Substitutions in a minibinder against a Sphingomonas DUF4142 protein

Target, a DUF4142 domain-containing protein from Sphingomonas crocodyli (possibly just one domain of it): MSAQTYVMKAGASDLYEKTASQIALESTTNPGVKSFATMMVSDHSQSSAKVKAAAAKSGLTVKPPVLEPKQQSMIAALRATKGPARDALYISQQKAAHQEALALHQSYGKSGTSVPLKTAAGEIVPVVQHHIEILAKMK

Starting binder, 67 residues: DFNPFEFLRERLGPRGFARFLAKYIEFINRAAEAGRVDFDYDGRIDRALRRLFPGDVAREFLRRLRQ

A model of the two together, with the target as the first chain:
Amino acid sequence: MSAQTYVMKAGASDLYEKTASQIALESTTNPGVKSFATMMVSDHSQSSAKVKAAAAKSGLTVKPPVLEPKQQSMIAALRATKGPARDALYISQQKAAHQEALALHQSYGKSGTSVPLKTAAGEIVPVVQHHIEILAKMK
Amino acid sequence: DFNPFEFLRERLGPRGFARFLAKYIEFINRAAEAGRVDFDYDGRIDRALRRLFPGDVAREFLRRLRQ
Repeated sequence: MSAQTYVMKAGASDLYEKTASQIALESTTNPGVKSFATMMVSDHSQSSAKVKAAAAKSGLTVKPPVLEPKQQSMIAALRATKGPARDALYISQQKAAHQEALALHQSYGKSGTSVPLKTAAGEIVPVVQHHIEILAKMK
Repeated sequence: DFNPFEFLRERLGPRGFARFLAKYIEFINRAAEAGRVDFDYDGRIDRALRRLFPGDVAREFLRRLRQ
């Protein structure tokens, strides 16, 4: 995976996480969902800042992130869903999206060619792993 | 501006949409529990709709989603 592709995919992943979590925060009355979604906005903003800084050190021009077609579909589903069903859909999406994000950052951290971006990926892995542990305990 | 899931909600009604969501969530959860990456969300939507509703609903949804 190229450095440019990693930056694009990492940016899209974080944009999805922030957008989905903001939608959940608009409606949720579940304290666990509220706490988790708040953490997602904060942690994925920090992850985006790490990747952007590392990309600059690698000489890359970073464009604003855009959602992938599947992420657009996931956001559309959340917007169309209301009440406790939105919370359930959000948590299901979070479980799937974090598995995908973990694989992305682990792969680049292991096999990437940009040292600044490999370092950023390696720092993001434990953050994503912590989110996965929290999600596994949520009902 | 167009949300295909709002189209589904309107087409299926509240009960039909709730049944669709339950099946869609089940498919997402199964993939996540298996540690799968690169989910085929469109295929899971199609499969859920075909199991619950006439095939013309699934075809129309996928057409709108791909626009």

The site is a mostly helical face of the target running from K70 to Q106, so any residue numbered 70 or above here is the target's, and lower numbers are the binder's. At the start, the binder's N-terminus and helix 1 lie over A76, A77 and A80, helix 2 runs from T81 past L89 and S92 to A96, and the following loop and Y41 reach E100, K70 and M74. All structures and binding outcomes here are computed predictions, and none comes from an assay. Each variant is built on the best design so far, the incumbent, and compared with it.

I28L and D46E in the binder: likely a better binder than the incumbent. In helix 2, L28 keeps isoleucine's contact with target S92 and adds Q93, perhaps because leucine branches farther from the backbone. Position 46 in helix 3 has no lasting contact either way. I25 also gains S92, while F17 loosens from A80. The leucine is the more visible explanation, though it isn't tested alone. Both substitutions carry forward.

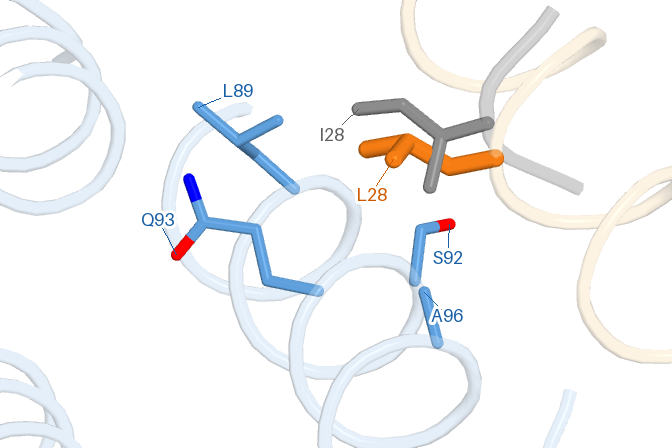
I28L beside target L89, S92, Q93 and A96, with the old side chain gray, the new one orange and target residues blue. These views use one predicted model apiece and draw its polar contacts as dashes; only those that persist from model to model count as bonds in the text.

The E6Q, F17A, V37A, Y41Q variant is compared with the incumbent, and its predicted binding is judged far worse. No reliable pose emerges. Before, E6 rests on target A80, F17 grazes A80 and T81, V37 touches E100, and Y41 lies against K70, M74 and E100. Removing two aromatic rings plausibly costs too much packing surface. The incumbent stays.

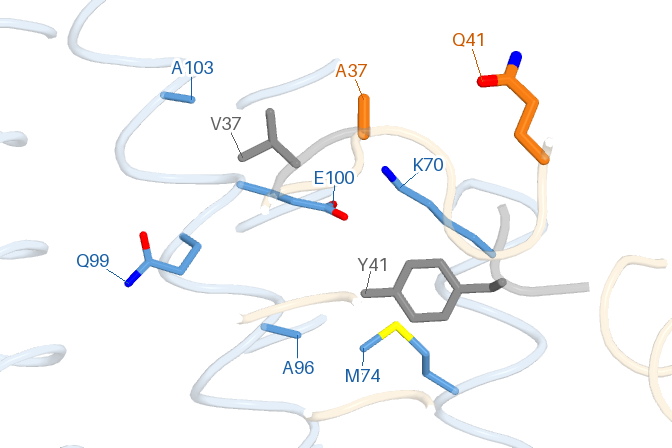
Y41Q and V37A laid onto the earlier pose, near target K70, M74, E100 and A103.

Predicted affinity for the L21V, I25A, V37R, I45A variant goes up. Although smaller, V21 keeps target T81 and adds L89. A25 gives up A88 but holds L89, and its backbone hydrogen-bonds to S92. In the loop, R37 trades E100 for A103, while position 45 loses only a faint touch on S73. F17 now settles on A80 and T81, and N29 against S92, suggesting that smaller side chains let helix 2 sit closer. This becomes the incumbent.

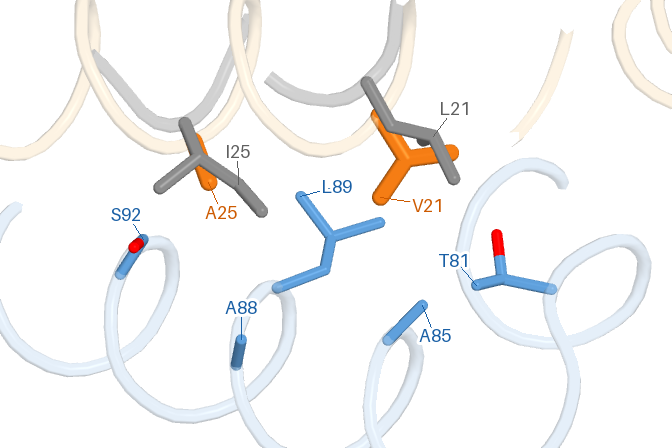
I25A and L21V facing target T81, A85, A88, L89 and S92.

Computed for F17L with R37I: much weaker binding to the target. The complex can't be placed with confidence. F17 had covered target A80 and T81, and R37 had reached A103. Both replacements are hydrophobic but shorter, so lost reach is a possible cause at either position. Neither is kept.

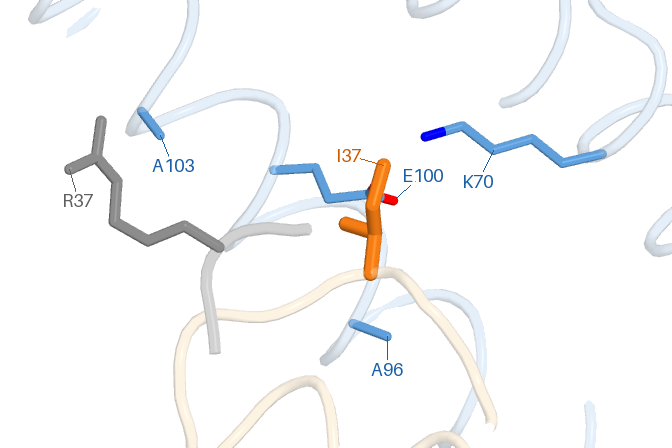
R37I superimposed on the earlier pose, with target K70, A96, E100 and A103.

For N29D with L62A, the model expects binding to hold about level. D29 hydrogen-bonds to and rests against target S92 just as asparagine does, which makes sense for two similarly sized groups that can both accept a hydrogen bond. Position 62 in helix 4 is off the interface. F39 loses a backbone hydrogen bond to E100, and the incumbent is unchanged.

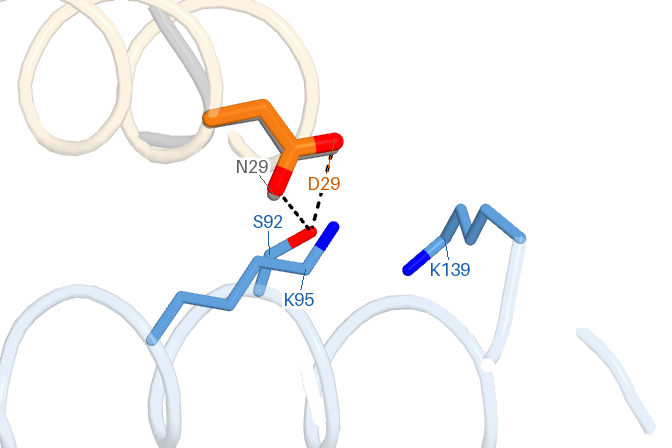
N29D with target S92, K95 and K139.

N3Y and F5V in the binder: likely a far poorer binder than the incumbent. There is no dependable pose to inspect. N3 had hydrogen-bonded to the backbone of target A76, and F5 had covered A76 and A77. Alanines leave a shallow surface that suits a broad ring, and valine probably covers too little of it, although the bulky Y3 may contribute. Both are dropped.

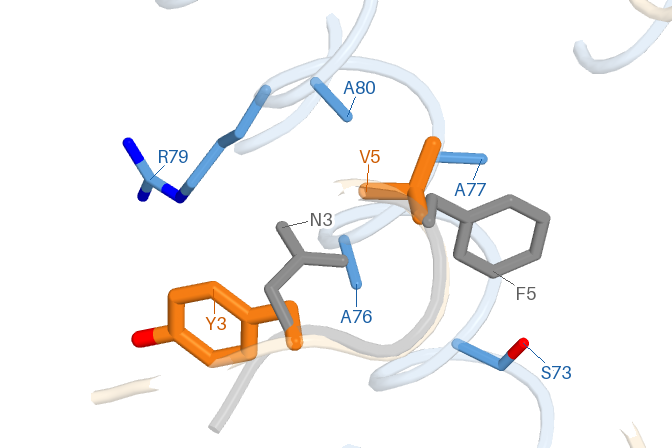
F5V and N3Y laid onto the earlier pose, by target S73, A76, A77 and A80.

Set against the incumbent, the G16N, N29D, R44E variant is judged better in predicted binding. D29 keeps the hydrogen bond to target S92 but packs against it less, and positions 16 and 44 make no lasting contact before or after. V21 gains A85, and A32 loses K95. These contacts don't really explain the gain. Since N29D was level alongside L62A, the other two may help indirectly, through helix shape or overall charge. All three carry forward.

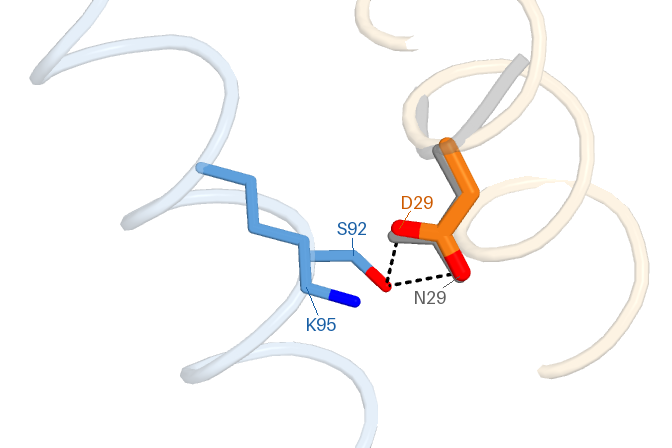
N29D next to target S92 and K95.

Predicted affinity for the Y24L, A25L, D29R variant goes down. L24 loses the tyrosine's contact with target L89. L25 touches A88 and L89 but lacks the backbone hydrogen bond to S92, and R29 loses its bond to S92 too. V21 comes away from T81, A85 and L89, which suggests helix 2 has lifted. New contacts from A32 to K95 and F39 to K70 evidently don't compensate, so the incumbent stands.

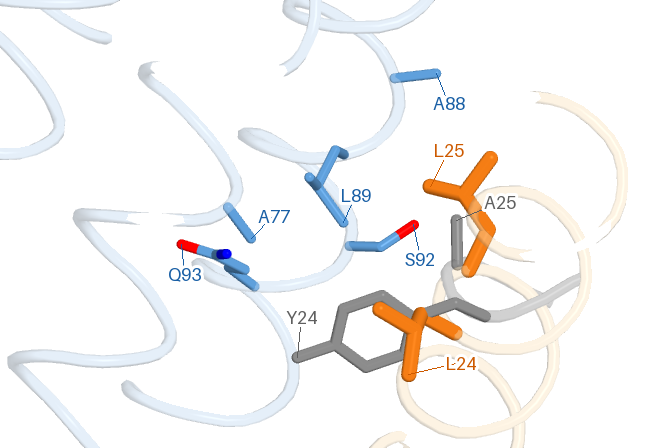
A25L and Y24L near target A88, L89, S92 and Q93.

Computed for R9H with F17P: far weaker binding. No trustworthy pose is found. R9 had hydrogen-bonded to the backbone of target A80, despite the like charge of K82 nearby, and histidine may be too short to do so. Proline removes the ring that covered A80 and T81 and can also distort helix 2. The pair is discarded.

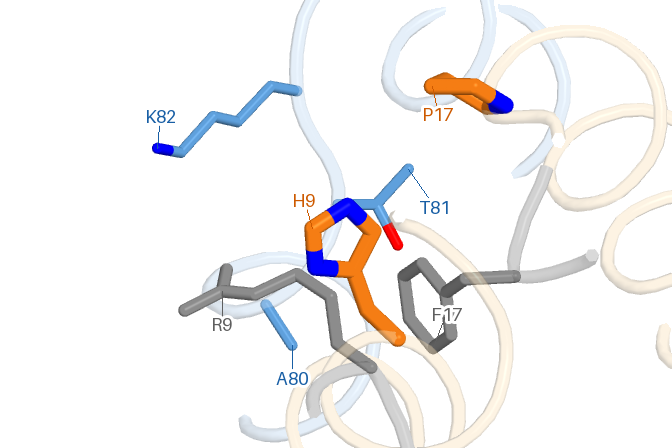
R9H and F17P overlaid on the earlier pose, with target A80, T81 and K82.

For F5R, E6F, R9K and L28Y, the model expects binding to fall sharply. It gives no convincing placement. The original residues cover target S73, A76, A77, A80, S92 and Q93, and R9 supplies a hydrogen bond. A charge on the alanine patch and a large ring against S92 are both plausible liabilities, but the four can't be separated. Nothing carries forward.

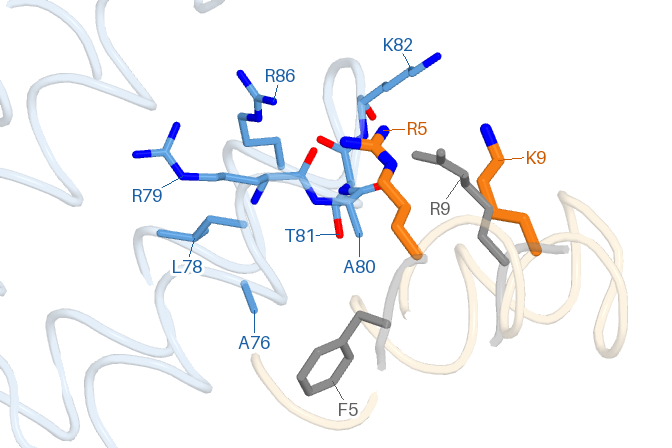
F5R and R9K laid onto the earlier pose, near target A76, R79, A80 and K82.

A25V and R37T in the binder: likely on par with the incumbent. V25 adds target A88 but loses the backbone bond to S92, while T37 keeps A103 without arginine's hydrogen bond to Q106. F17 and V21 shed some contacts, whereas the backbones of A32 and R36 bond to Q99, and D38 forms a salt bridge with K70. The gains and losses appear to cancel, and arginine is evidently not essential at 37. The incumbent remains.

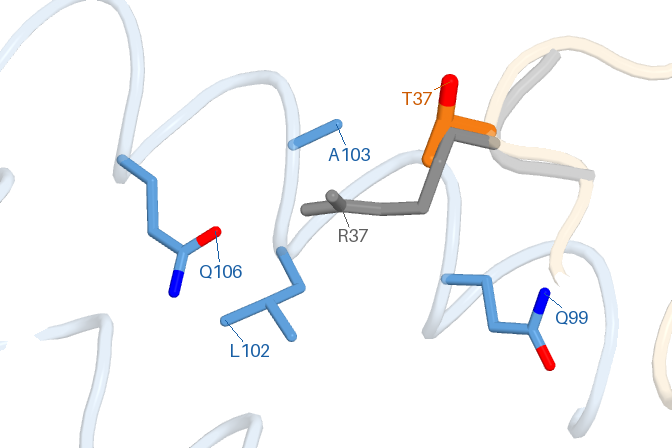
R37T beside target Q99, L102, A103 and Q106.

The A25F, L28N, D42E variant, weighed against the incumbent, is judged far worse in predicted binding. Its pose is unresolved. Phenylalanine may not fit where A25 approaches target L89 and S92, asparagine replaces the hydrophobic surface lying on S92 and Q93, and glutamate lengthens the helix 3 side chain that hydrogen-bonds to S73. Any could contribute, and none is kept.

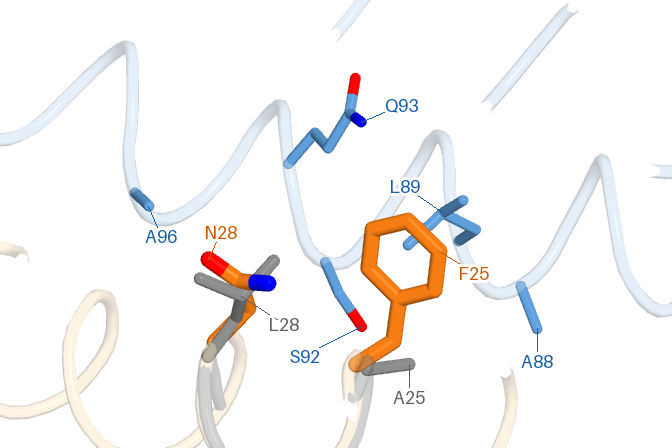
A25F and L28N superimposed on the earlier pose, facing target L89, S92 and Q93.

Predicted affinity for the V21I, F39V, Y41K variant drops steeply. I21 keeps target T81 and L89, losing only A85. F39 had packed against A96, Q99 and E100 with a backbone bond to E100, and valine retains none of this. Y41 had touched K70, M74, A96 and E100 and hydrogen-bonded to E100 and the A97 backbone, whereas lysine only brushes K70. R37 also lets go of A103 and Q106. The two rings seem to anchor this end of the interface, and the incumbent keeps them.

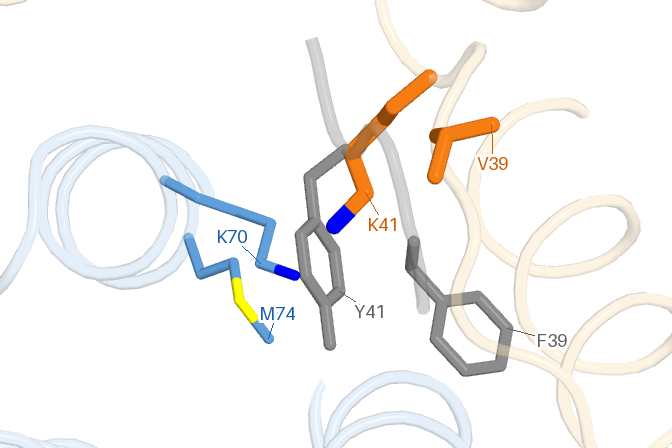
Y41K and F39V near target K70 and M74, with the old binder laid onto the new pose.

Computed for V21Y, L28A, R37D and Y41N: much weaker binding. No credible complex results. Tyrosine may crowd the space V21 fills among target T81, A85 and L89. Alanine offers less to S92 and Q93, aspartate brings negative charge near E100, and asparagine can hardly span what Y41 does. The set is dropped without a single identifiable cause.

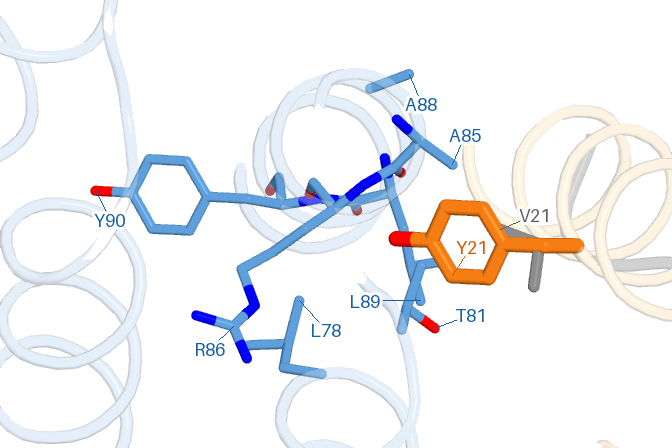
V21Y laid onto the earlier pose, among target T81, A85, A88 and L89.

For N3E, P14E, A22L and R36E, the model expects binding to stay about the same. E3 loses both the packing and the hydrogen bond at target A76, and R37 loses A103 and Q106. In return, L22 reaches A85 and E14 grazes K82, while position 36 skims Q99 either way. So the N3 bond looks dispensable, at least in this company. The incumbent is retained.

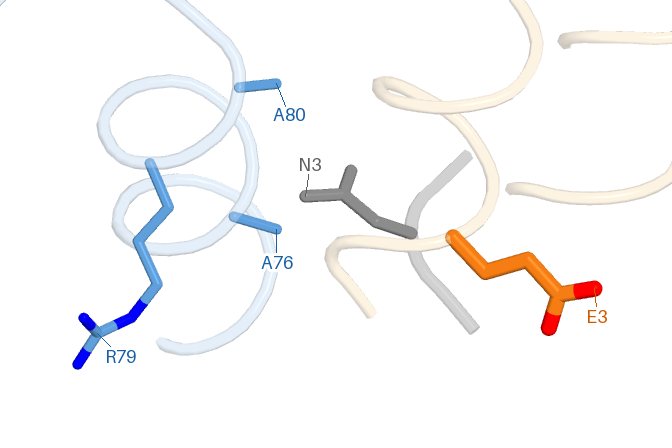
N3E near target A76, R79 and A80.

N3E, D29A and G43A in the binder: likely a much poorer binder than the incumbent. The pose is too uncertain to read. Because N3E was just tolerated, suspicion leans toward D29A, which cannot make the side-chain hydrogen bond to target S92, or G43A, which has no contact to lose but might disturb helix 3. The earlier partners of N3E could also have masked a cost. None is adopted.

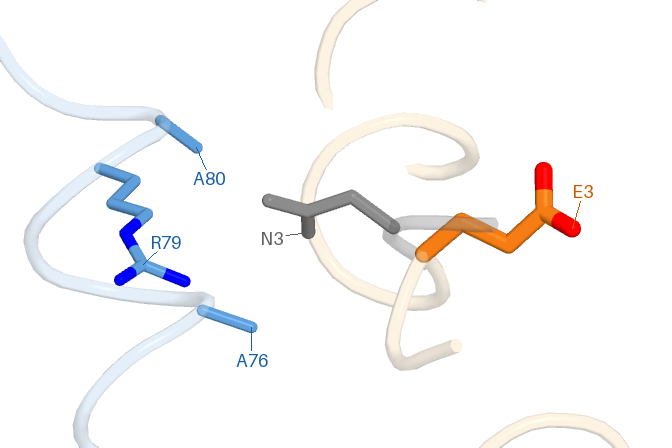
N3E with target A76, R79 and A80.

Compared with the incumbent, the Y24W, Y41K, L65F variant is judged far worse in predicted binding. The binder adopts a different pose, with W24 hydrogen-bonding to target S73 where Y24 had packed on L89. K41 keeps none of the tyrosine's contacts, and position 65 loses its slight touch on S73. This again fits an anchoring role for Y41, though the larger ring at 24 may share the blame. The incumbent stays.

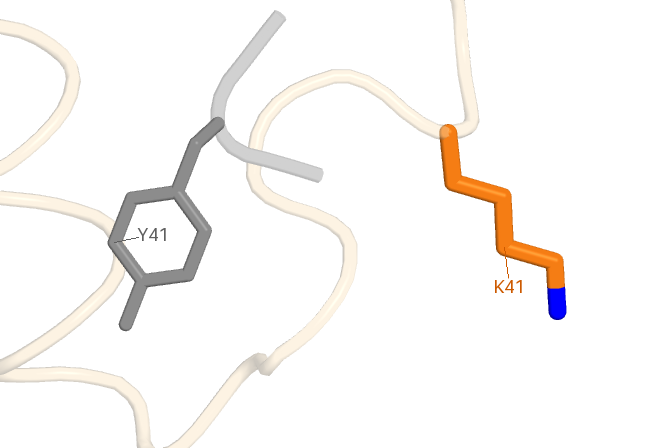
Y41K with the old binder laid onto the new pose, and no target residue close enough to draw.

Predicted affinity for the R36V, R37M, D42N, L65D variant goes down a long way. Yet V36 still skims target Q99, M37 keeps A103 and swaps the Q106 bond for packing on Q99, and N42 still bonds to S73. Position 65 loses only a marginal contact. D38 gains a salt bridge to K70, while L28 loses Q93 and Y41 its packing on E100. These shifts hardly explain so large a fall. One guess is that aspartate in place of leucine destabilizes helix 4. The variant is not kept.

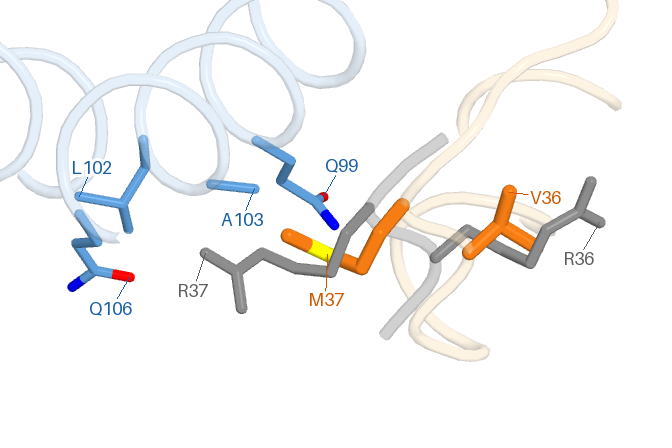
R37M and R36V beside target Q99, L102, A103 and Q106.

The best design overall is therefore the incumbent established by G16N, N29D and R44E, which also carries L21V, I25A, I28L, V37R, I45A and D46E. It is predicted to bind far better than the start, with a confidently modelled interface.

Final binder: DFNPFEFLRERLGPRNFARFVAKYAEFLDRAAEAGRRDFDYDGEAERALRRLFPGDVAREFLRRLRQ

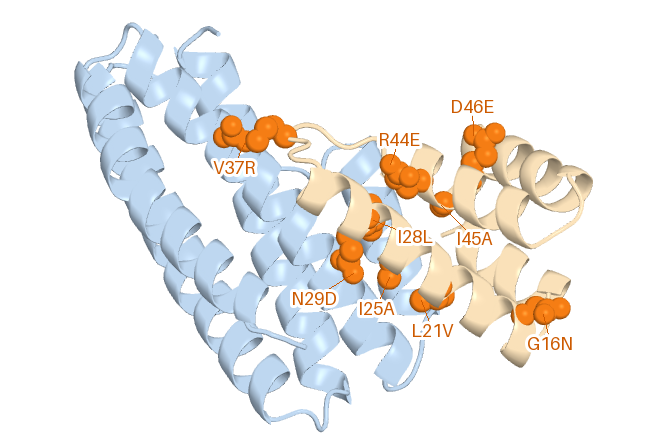
The whole final complex, with the target pale blue, the binder pale orange and side chains that differ from the start as orange spheres.

What the predictions favor on this target is aromatic cover at both ends of the site and a close-fitting helix between them, with the caveat that every substitution was tried in combination. At one end, binder F5 and F17 cover target A76, A77, A80 and T81, and R9 bonds to the A80 backbone. At the other, F39 and Y41 spread over K70, M74, A96 and E100, with Y41 adding hydrogen bonds. Every variant replacing one of those four rings is predicted to bind far worse.

Along helix 2, the predictions favor compact hydrophobic residues at 21 and 25, valine and alanine in the best design, with Y24 on target L89, leucine at 28 against S92 and Q93, and aspartate or asparagine at 29 to bond to S92. Position 37 toward A103 works with arginine and seems to tolerate threonine, and position 3 can be negotiable. They argue against trimming the anchoring rings, putting aromatics at 21, 25 or 28, removing the S92 partner at 29, and assuming that a residue with little target contact is free to change.